# Reading a nanobody interface on alkylhydroperoxidase

The target is an alkylhydroperoxidase from Actinomycetes, possibly one domain of the protein. Its site combines a helical surface with a loop near the C-terminus.

Target sequence: MSRLNIAEAAPASYQALIRSQRAVHDSPLDNALCELVKIRVSQLNGCLFCIDMHTTQARRDGESEQRLHHLAAWHESPLYDERERAALAYAEAVTRCENVGDAQWADLRARFPAEEELGHLVLQVALINALNRLAVPLRTEPLLGSPMA

Starting nanobody: AVQLQASGGGFVQPGGSLRLSCAASGFTFSSYPNGWFRQAPGKEREFVSAIVDSEGTTYYADSVKGRFTISRDNSKNTVYLQMNSLRAEDTATYYCAADKDWMFILIGPDGVEYWGQGTQVTVSS

The two are predicted to dock like this:
Amino acid sequence: MSRLNIAEAAPASYQALIRSQRAVHDSPLDNALCELVKIRVSQLNGCLFCIDMHTTQARRDGESEQRLHHLAAWHESPLYDERERAALAYAEAVTRCENVGDAQWADLRARFPAEEELGHLVLQVALINALNRLAVPLRTEPLLGSPMA
Amino acid sequence: AVQLQASGGGFVQPGGSLRLSCAASGFTFSSYPNGWFRQAPGKEREFVSAIVDSEGTTYYADSVKGRFTISRDNSKNTVYLQMNSLRAEDTATYYCAADKDWMFILIGPDGVEYWGQGTQVTVSS
Repeated sequence: MSRLNIAEAAPASYQALIRSQRAVHDSPLDNALCELVKIRVSQLNGCLFCIDMHTTQARRDGESEQRLHHLAAWHESPLYDERERAALAYAEAVTRCENVGDAQWADLRARFPAEEELGHLVLQVALINALNRLAVPLRTEPLLGSPMA
Repeated sequence: AVQLQASGGGFVQPGGSLRLSCAASGFTFSSYPNGWFRQAPGKEREFVSAIVDSEGTTYYADSVKGRFTISRDNSKNTVYLQMNSLRAEDTATYYCAADKDWMFILIGPDGVEYWGQGTQVTVSS
């Protein structure tokens, strides 16, 4: 049970975060890549609500079960391309509060040469961390799905 | 242009039933997460129920689980909400919604791409 209904307690501020996420969703940045980033960040932050929500969306979008299962250990999997790997590495470094060094940044820029895509990736990582940091301490629980009623 | 047309609201006594319908044009419900929200006066829109995939996986808010049933008729491109055992606290304007991203159906009403007009449900003695 949630400790606080944030959407009721601070609706304007909360919905501003949601509108920002809509802007990323509508941007040129690939949404399948964004789902991987959101899931991996949510795994690192232990956000069950966000893991459930984003894996559900990824499967709806055609993401393979194998890629979802490998994501927690993506470093050792051959199933991700160079752009996905760079995005996941960036997302992990930021989420763990590690230094994003100049060499890592240069590699990320090389994989995302369009600055609009790169900017939205940077924002996506910040946004999912913020949403995780709302859901986890507030104990937001996932809804359980049912087969067709 | 995408349009969602909600209907079926009305007045009912506590314990009664109503069935809401939402017909879509301009897209196919079976391809999008879709569902129902409700808004009581002075409150934010809240999630009620959704169908999220072509297999028809359904979700319900805890407050309506066991009393409400969402269903979809793909041949009519229409989603239904069967509301049984209605209570005074179910009084609200009910809105149907659709979005390609499940997140906005679950937690993001300001981010939802498509809304129907509301249909009023009033439960009173």

Binding was never measured, and every structure and outcome here is a computed prediction. Numbering runs sequentially along each chain, and residues belong to the nanobody unless marked as the target's. Each variant is built on the current lead, initially the starting design.

## The rim and the helical face

What follows from isoleucine in place of both Pro33 and Val112? The variant scores above the start and becomes the current lead. Position 33 in CDR1 still rests on target Arg60, and position 112 in CDR3 still grazes target Arg22, so the contacts leave the gain unexplained.

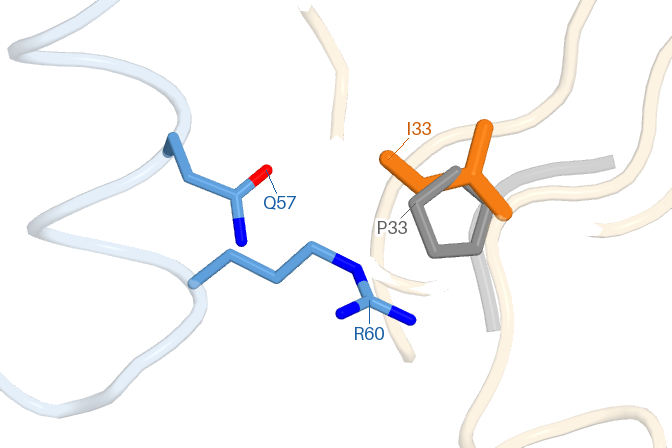
Isoleucine (orange) in place of Pro33 (gray), beside target Gln57 and Arg60 (blue). Throughout, dashed lines are the polar contacts of just the one model drawn; the text follows the consensus of the predictions, so the two can differ.

How does CDR3 respond to leucine in place of Trp102 and glutamate in place of Met103? The ranking holds about level, and the lead stays. Leucine keeps tryptophan's packing against target Met53 and Thr56. Glutamate forms a salt bridge to target Lys38 but approaches the negative target Glu35, effects that may offset each other.

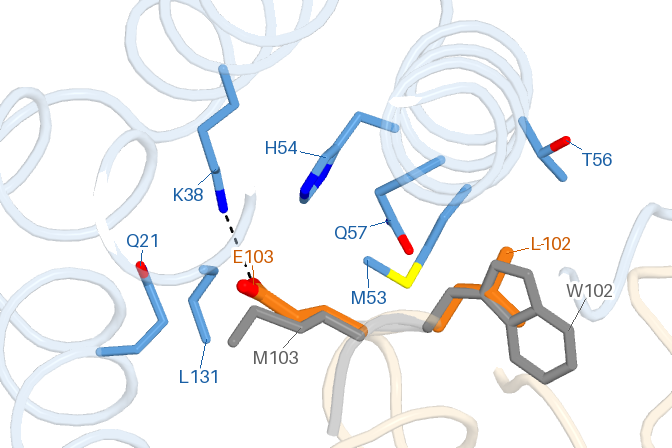
Leucine at 102 and glutamate at 103, with target Lys38, Met53 and Thr56.

What about serine in place of Tyr32 and glutamate in place of Phe104? This ranks far worse, with no reliable placement of the nanobody. Tyr32 only brushed the target, whereas Phe104 lay against target Ile18, Gln21, Arg22 and His25. Exchanging that ring for a charge is the likelier cause.

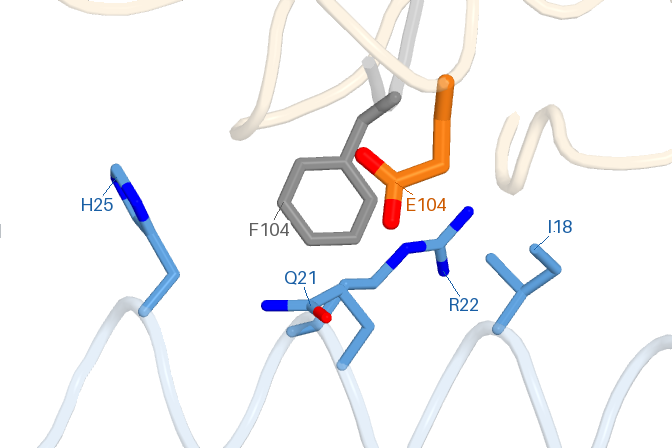
Glutamate in place of Phe104, with target Ile18, Gln21, Arg22 and His25.

How do tyrosine in place of Asp99 and glutamate in place of Ile107 fare? They score far below the lead, and the nanobody shifts. Asp99's salt bridge to target Arg22 disappears, as does Ile107's hydrophobic contact with target Phe49 and Met53. Glu107 pairs with that arginine instead, apparently without compensating.

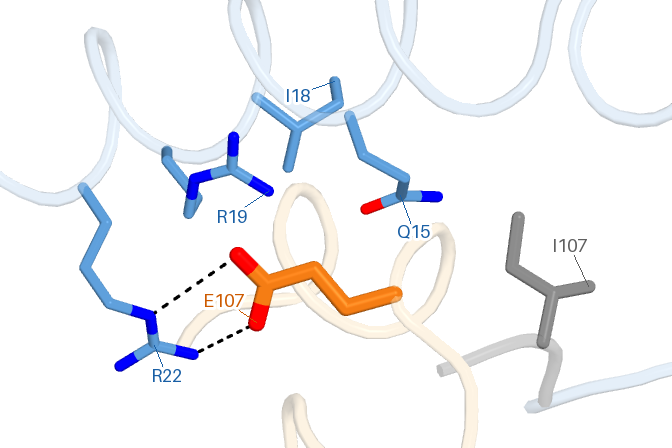
Glutamate in place of Ile107 near target Ile18 and Arg22, with the old binder overlaid on the new pose.

What comes of asparagine in place of Thr57 and tyrosine in place of Leu106? The variant ranks worse. In CDR2, asparagine gives up packing against target Gly145 and merely skims the loop. Tyrosine retains target Leu143 but trades target Met53 for Phe49. Either change could be responsible.

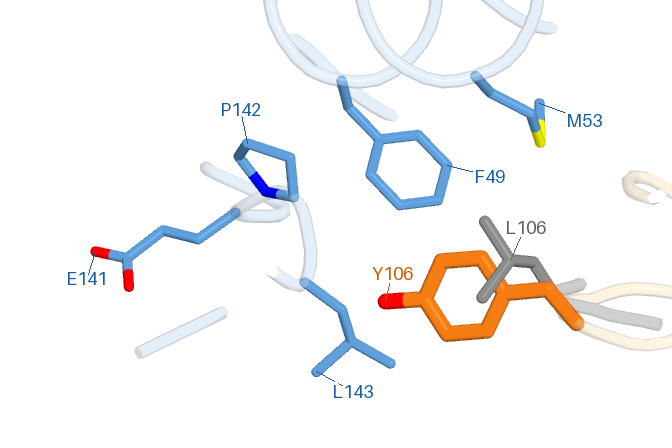
Tyrosine in place of Leu106, with target Phe49, Met53 and Leu143.

Where does glutamine in place of Asp99, with tyrosine in place of Ile112, rank? It falls far below the lead and yields no trustworthy pose. Neutral glutamine cannot reproduce the salt bridge to target Arg22, though a bulky ring at the marginal position 112 may also interfere.

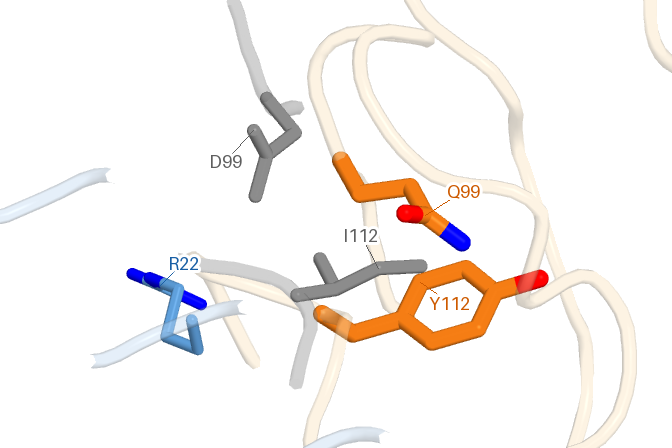
Glutamine at 99 and tyrosine at 112, with target Arg22.

What happens with methionine in place of Tyr32 and tyrosine in place of Phe104? The pair ranks far worse. Position 32 remains peripheral. Tyr104 hydrogen-bonds to the target backbone but no longer packs against target Gln21 and His25, suggesting that even an added hydroxyl unseats the ring.

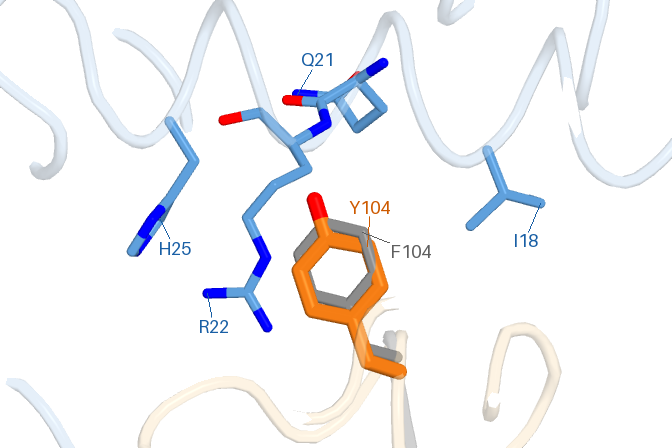
Tyrosine in place of Phe104, with target Ile18, Gln21, Arg22 and His25.

## The C-terminal loop and neighboring helices

How does serine in place of Thr58, with tyrosine in place of Trp102, compare? It scores below the lead. Both positions keep their contacts, but Phe47 leaves target Leu143 and Leu106 leaves target Met53. The cost may therefore be an indirect loss of hydrophobic packing.

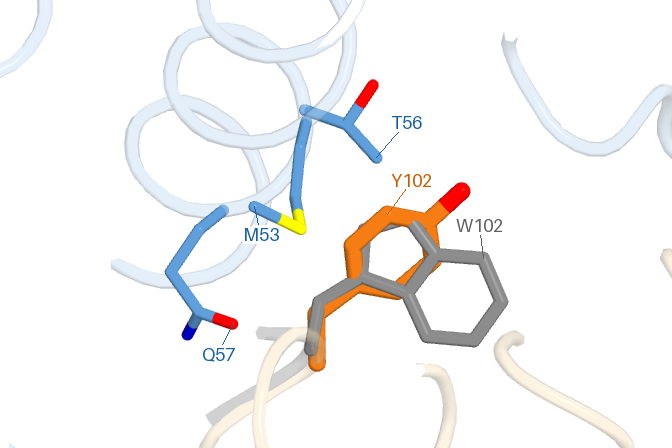
Tyrosine in place of Trp102, with target Met53, Thr56 and Gln57.

What do isoleucine in place of Asp99 and leucine in place of Met103 bring? The result ranks far worse. Isoleucine loses the salt bridge and finds no stable partner. Leucine, shorter than methionine, keeps target Gln21 and Met53 but misses target His54 and Leu131.

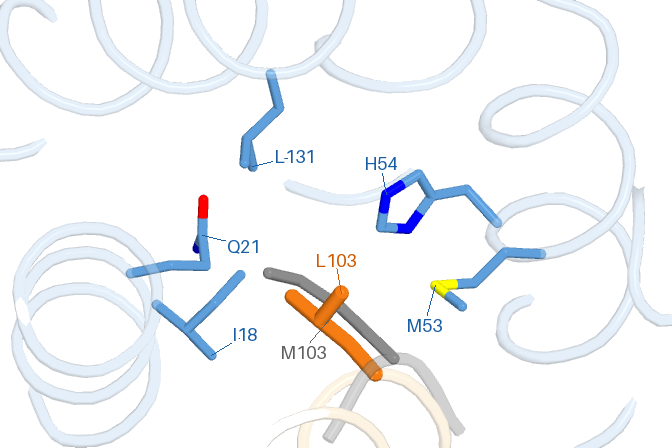
Leucine in place of Met103, with target Gln21, Met53, His54 and Leu131.

What about valine in place of Thr58 and leucine in place of Trp102? This variant ranks better and becomes the current lead. Valine preserves the backbone hydrogen bond to target Ser146 while adding packing against that residue and target Met148. Leucine still covers target Met53 and Thr56. A nonpolar side chain plausibly suits the loop's methionine, but neither substitution is tested alone.

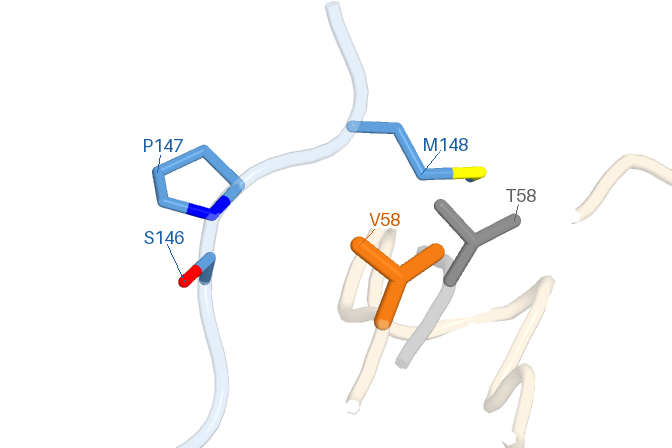
Valine in place of Thr58, with target Ser146, Pro147 and Met148.

How do glutamine in place of Asp99 and tryptophan in place of Leu102 perform? They score far below the lead. Tryptophan makes the same contacts as leucine, while glutamine only grazes target Arg22, which points toward the missing charge pair.

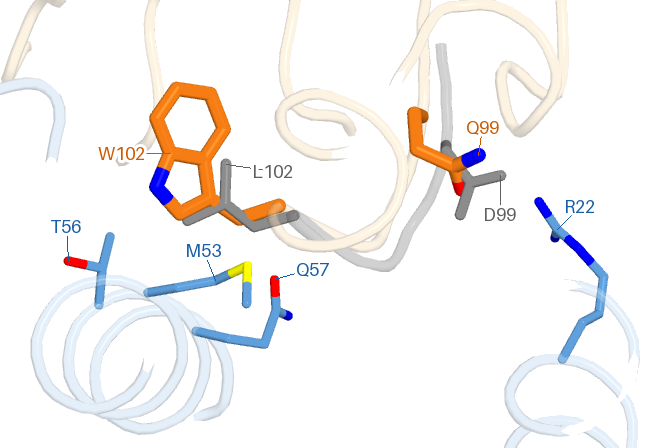
Glutamine at 99 and tryptophan at 102, with target Arg22, Met53 and Thr56.

What results from tryptophan in place of Val52 and tyrosine in place of Gly108? The variant ranks far worse. Tryptophan trades target Arg60 for Leu144, and tyrosine reaches target Tyr14, Ile18 and Leu131. However, Ile51 loses target Met148 and Glu55 loses its salt bridge to target Arg59, so the added bulk may displace CDR2.

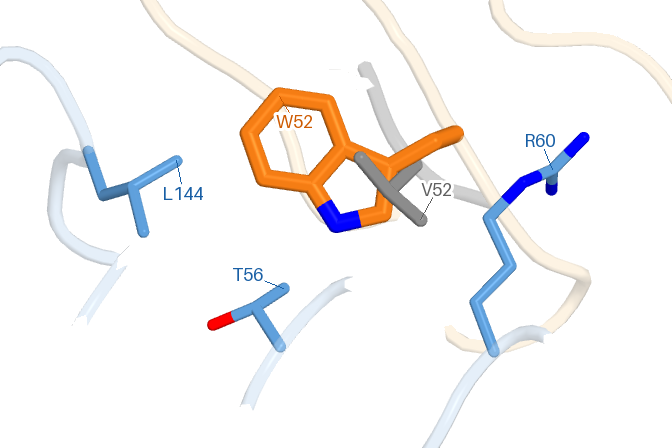
Tryptophan in place of Val52, with target Thr56, Arg60 and Leu144.

Where do arginine in place of Glu55 and histidine in place of Asp99 leave the design? It scores below the lead. Salt bridges to target Arg59 and Arg22 vanish, and the new residues make only glancing contact. Acids appear better matched to these positive patches.

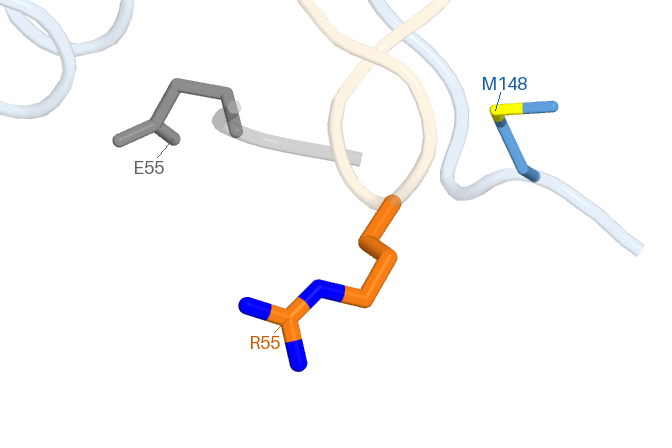
Arginine in place of Glu55 near target Met148, with the old binder overlaid on the new pose.

## Around target Arg22, Met53 and Met148

What is the effect of methionine in place of Asn34 and leucine in place of Gly111? The variant scores above the lead, and both substitutions carry forward. Leucine keeps the backbone hydrogen bond to target Arg22 and adds a side chain against target Ile18, Arg19 and Arg22; arginine's carbon stem offers nonpolar surface. Position 34 has no lasting target contact before or after, though it could contribute internally.

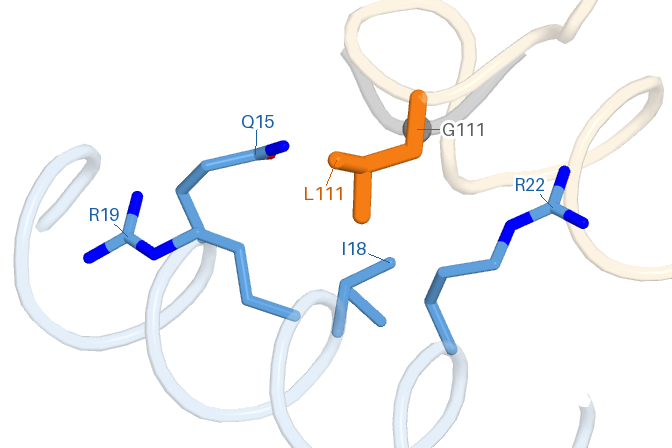
Leucine in place of Gly111, with target Ile18, Arg19 and Arg22.

How do threonine in place of Val58 and glutamate in place of Met103 compare? Together they rank worse. Threonine exchanges packing against target Ser146 for a hydrogen bond, and glutamate again meets both target Lys38 and Glu35. Since the earlier Glu103 variant held level, glutamate cannot clearly take the blame.

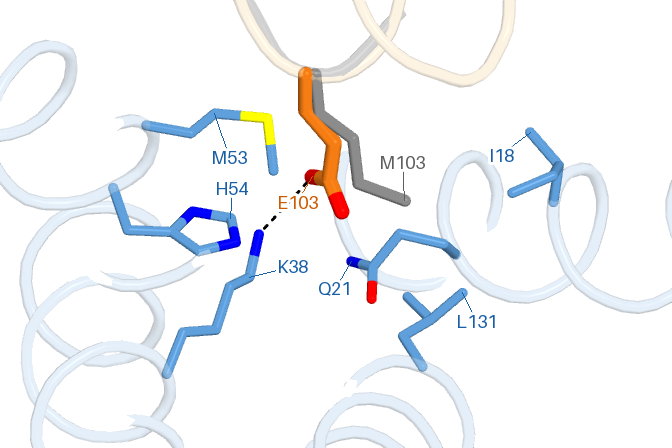
Glutamate in place of Met103, with target Gln21, Lys38, Met53 and His54.

What follows from phenylalanine in place of Gly56 and tyrosine in place of Leu102? The pair scores far below the lead. Direct contacts survive, and phenylalanine adds packing against target Met148, but Thr57 loses target Thr56 and Tyr59 loses its hydrogen bond to target Asp52. CDR2 may need glycine's flexibility, or tyrosine may fit poorly at 102.

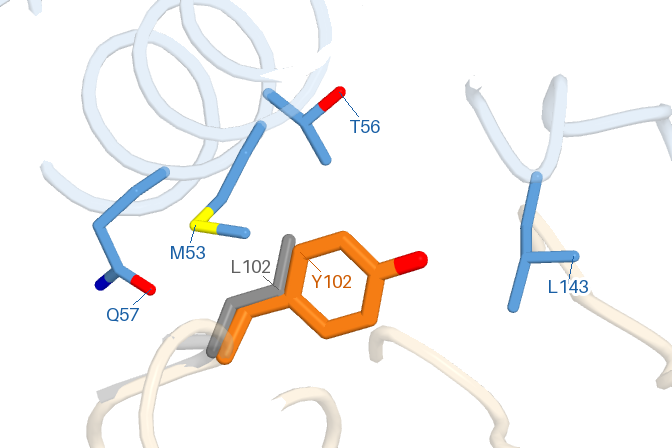
Tyrosine in place of Leu102, with target Met53, Thr56 and Gln57.

What about threonine in place of Val58 and phenylalanine in place of Leu111? The variant ranks about the same, leaving the lead unchanged. Threonine retains only the backbone bond to target Ser146, while phenylalanine lies against target Gln15, Ile18 and Arg19. Both could be neutral, or their effects could cancel.

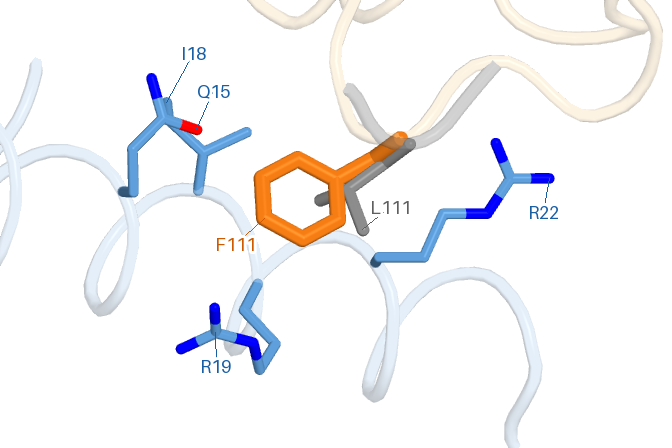
Phenylalanine in place of Leu111, with target Gln15, Ile18 and Arg19.

## The whole interface

The best design carries Ile33, Met34, Val58, Leu102, Leu111 and Ile112. It ranks far better than the start, with a confidently predicted interface.

Final sequence: AVQLQASGGGFVQPGGSLRLSCAASGFTFSSYIMGWFRQAPGKEREFVSAIVDSEGTVYYADSVKGRFTISRDNSKNTVYLQMNSLRAEDTATYYCAADKDLMFILIGPDLIEYWGQGTQVTVSS

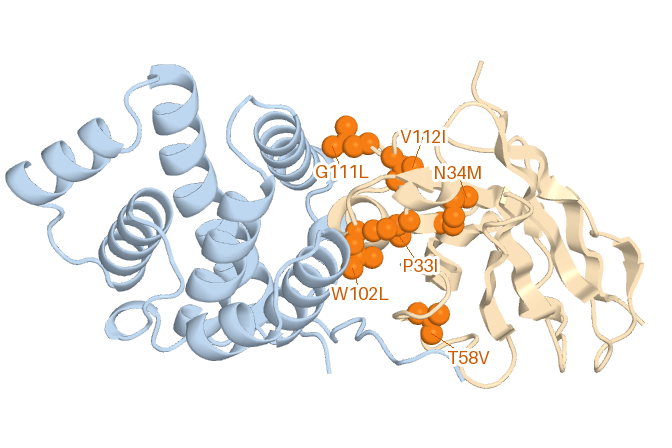
The final complex, with the target pale blue, the binder pale orange and the side chains that differ from the start as orange spheres.

Because substitutions come in pairs, preferences at single positions are inferences. On the helices, the predictions favor a negatively charged Asp99 opposite target Arg22, flanked by an unmodified phenyl ring at 104 and a hydrophobic side chain at 111. They also favor nonpolar Leu102, Met103, Leu106 and Ile107 across the patch around target Phe49 and Met53. Along the target's loop, they favor backbone hydrogen bonds from Gly56 and Val58, supported by packing from valine and Tyr59.

The changes to avoid, by these predictions, are removing the charge at 99, adding polarity at 104 or 107, placing tyrosine at 102 or 106, and crowding 52, 56 or 108 with aromatic rings.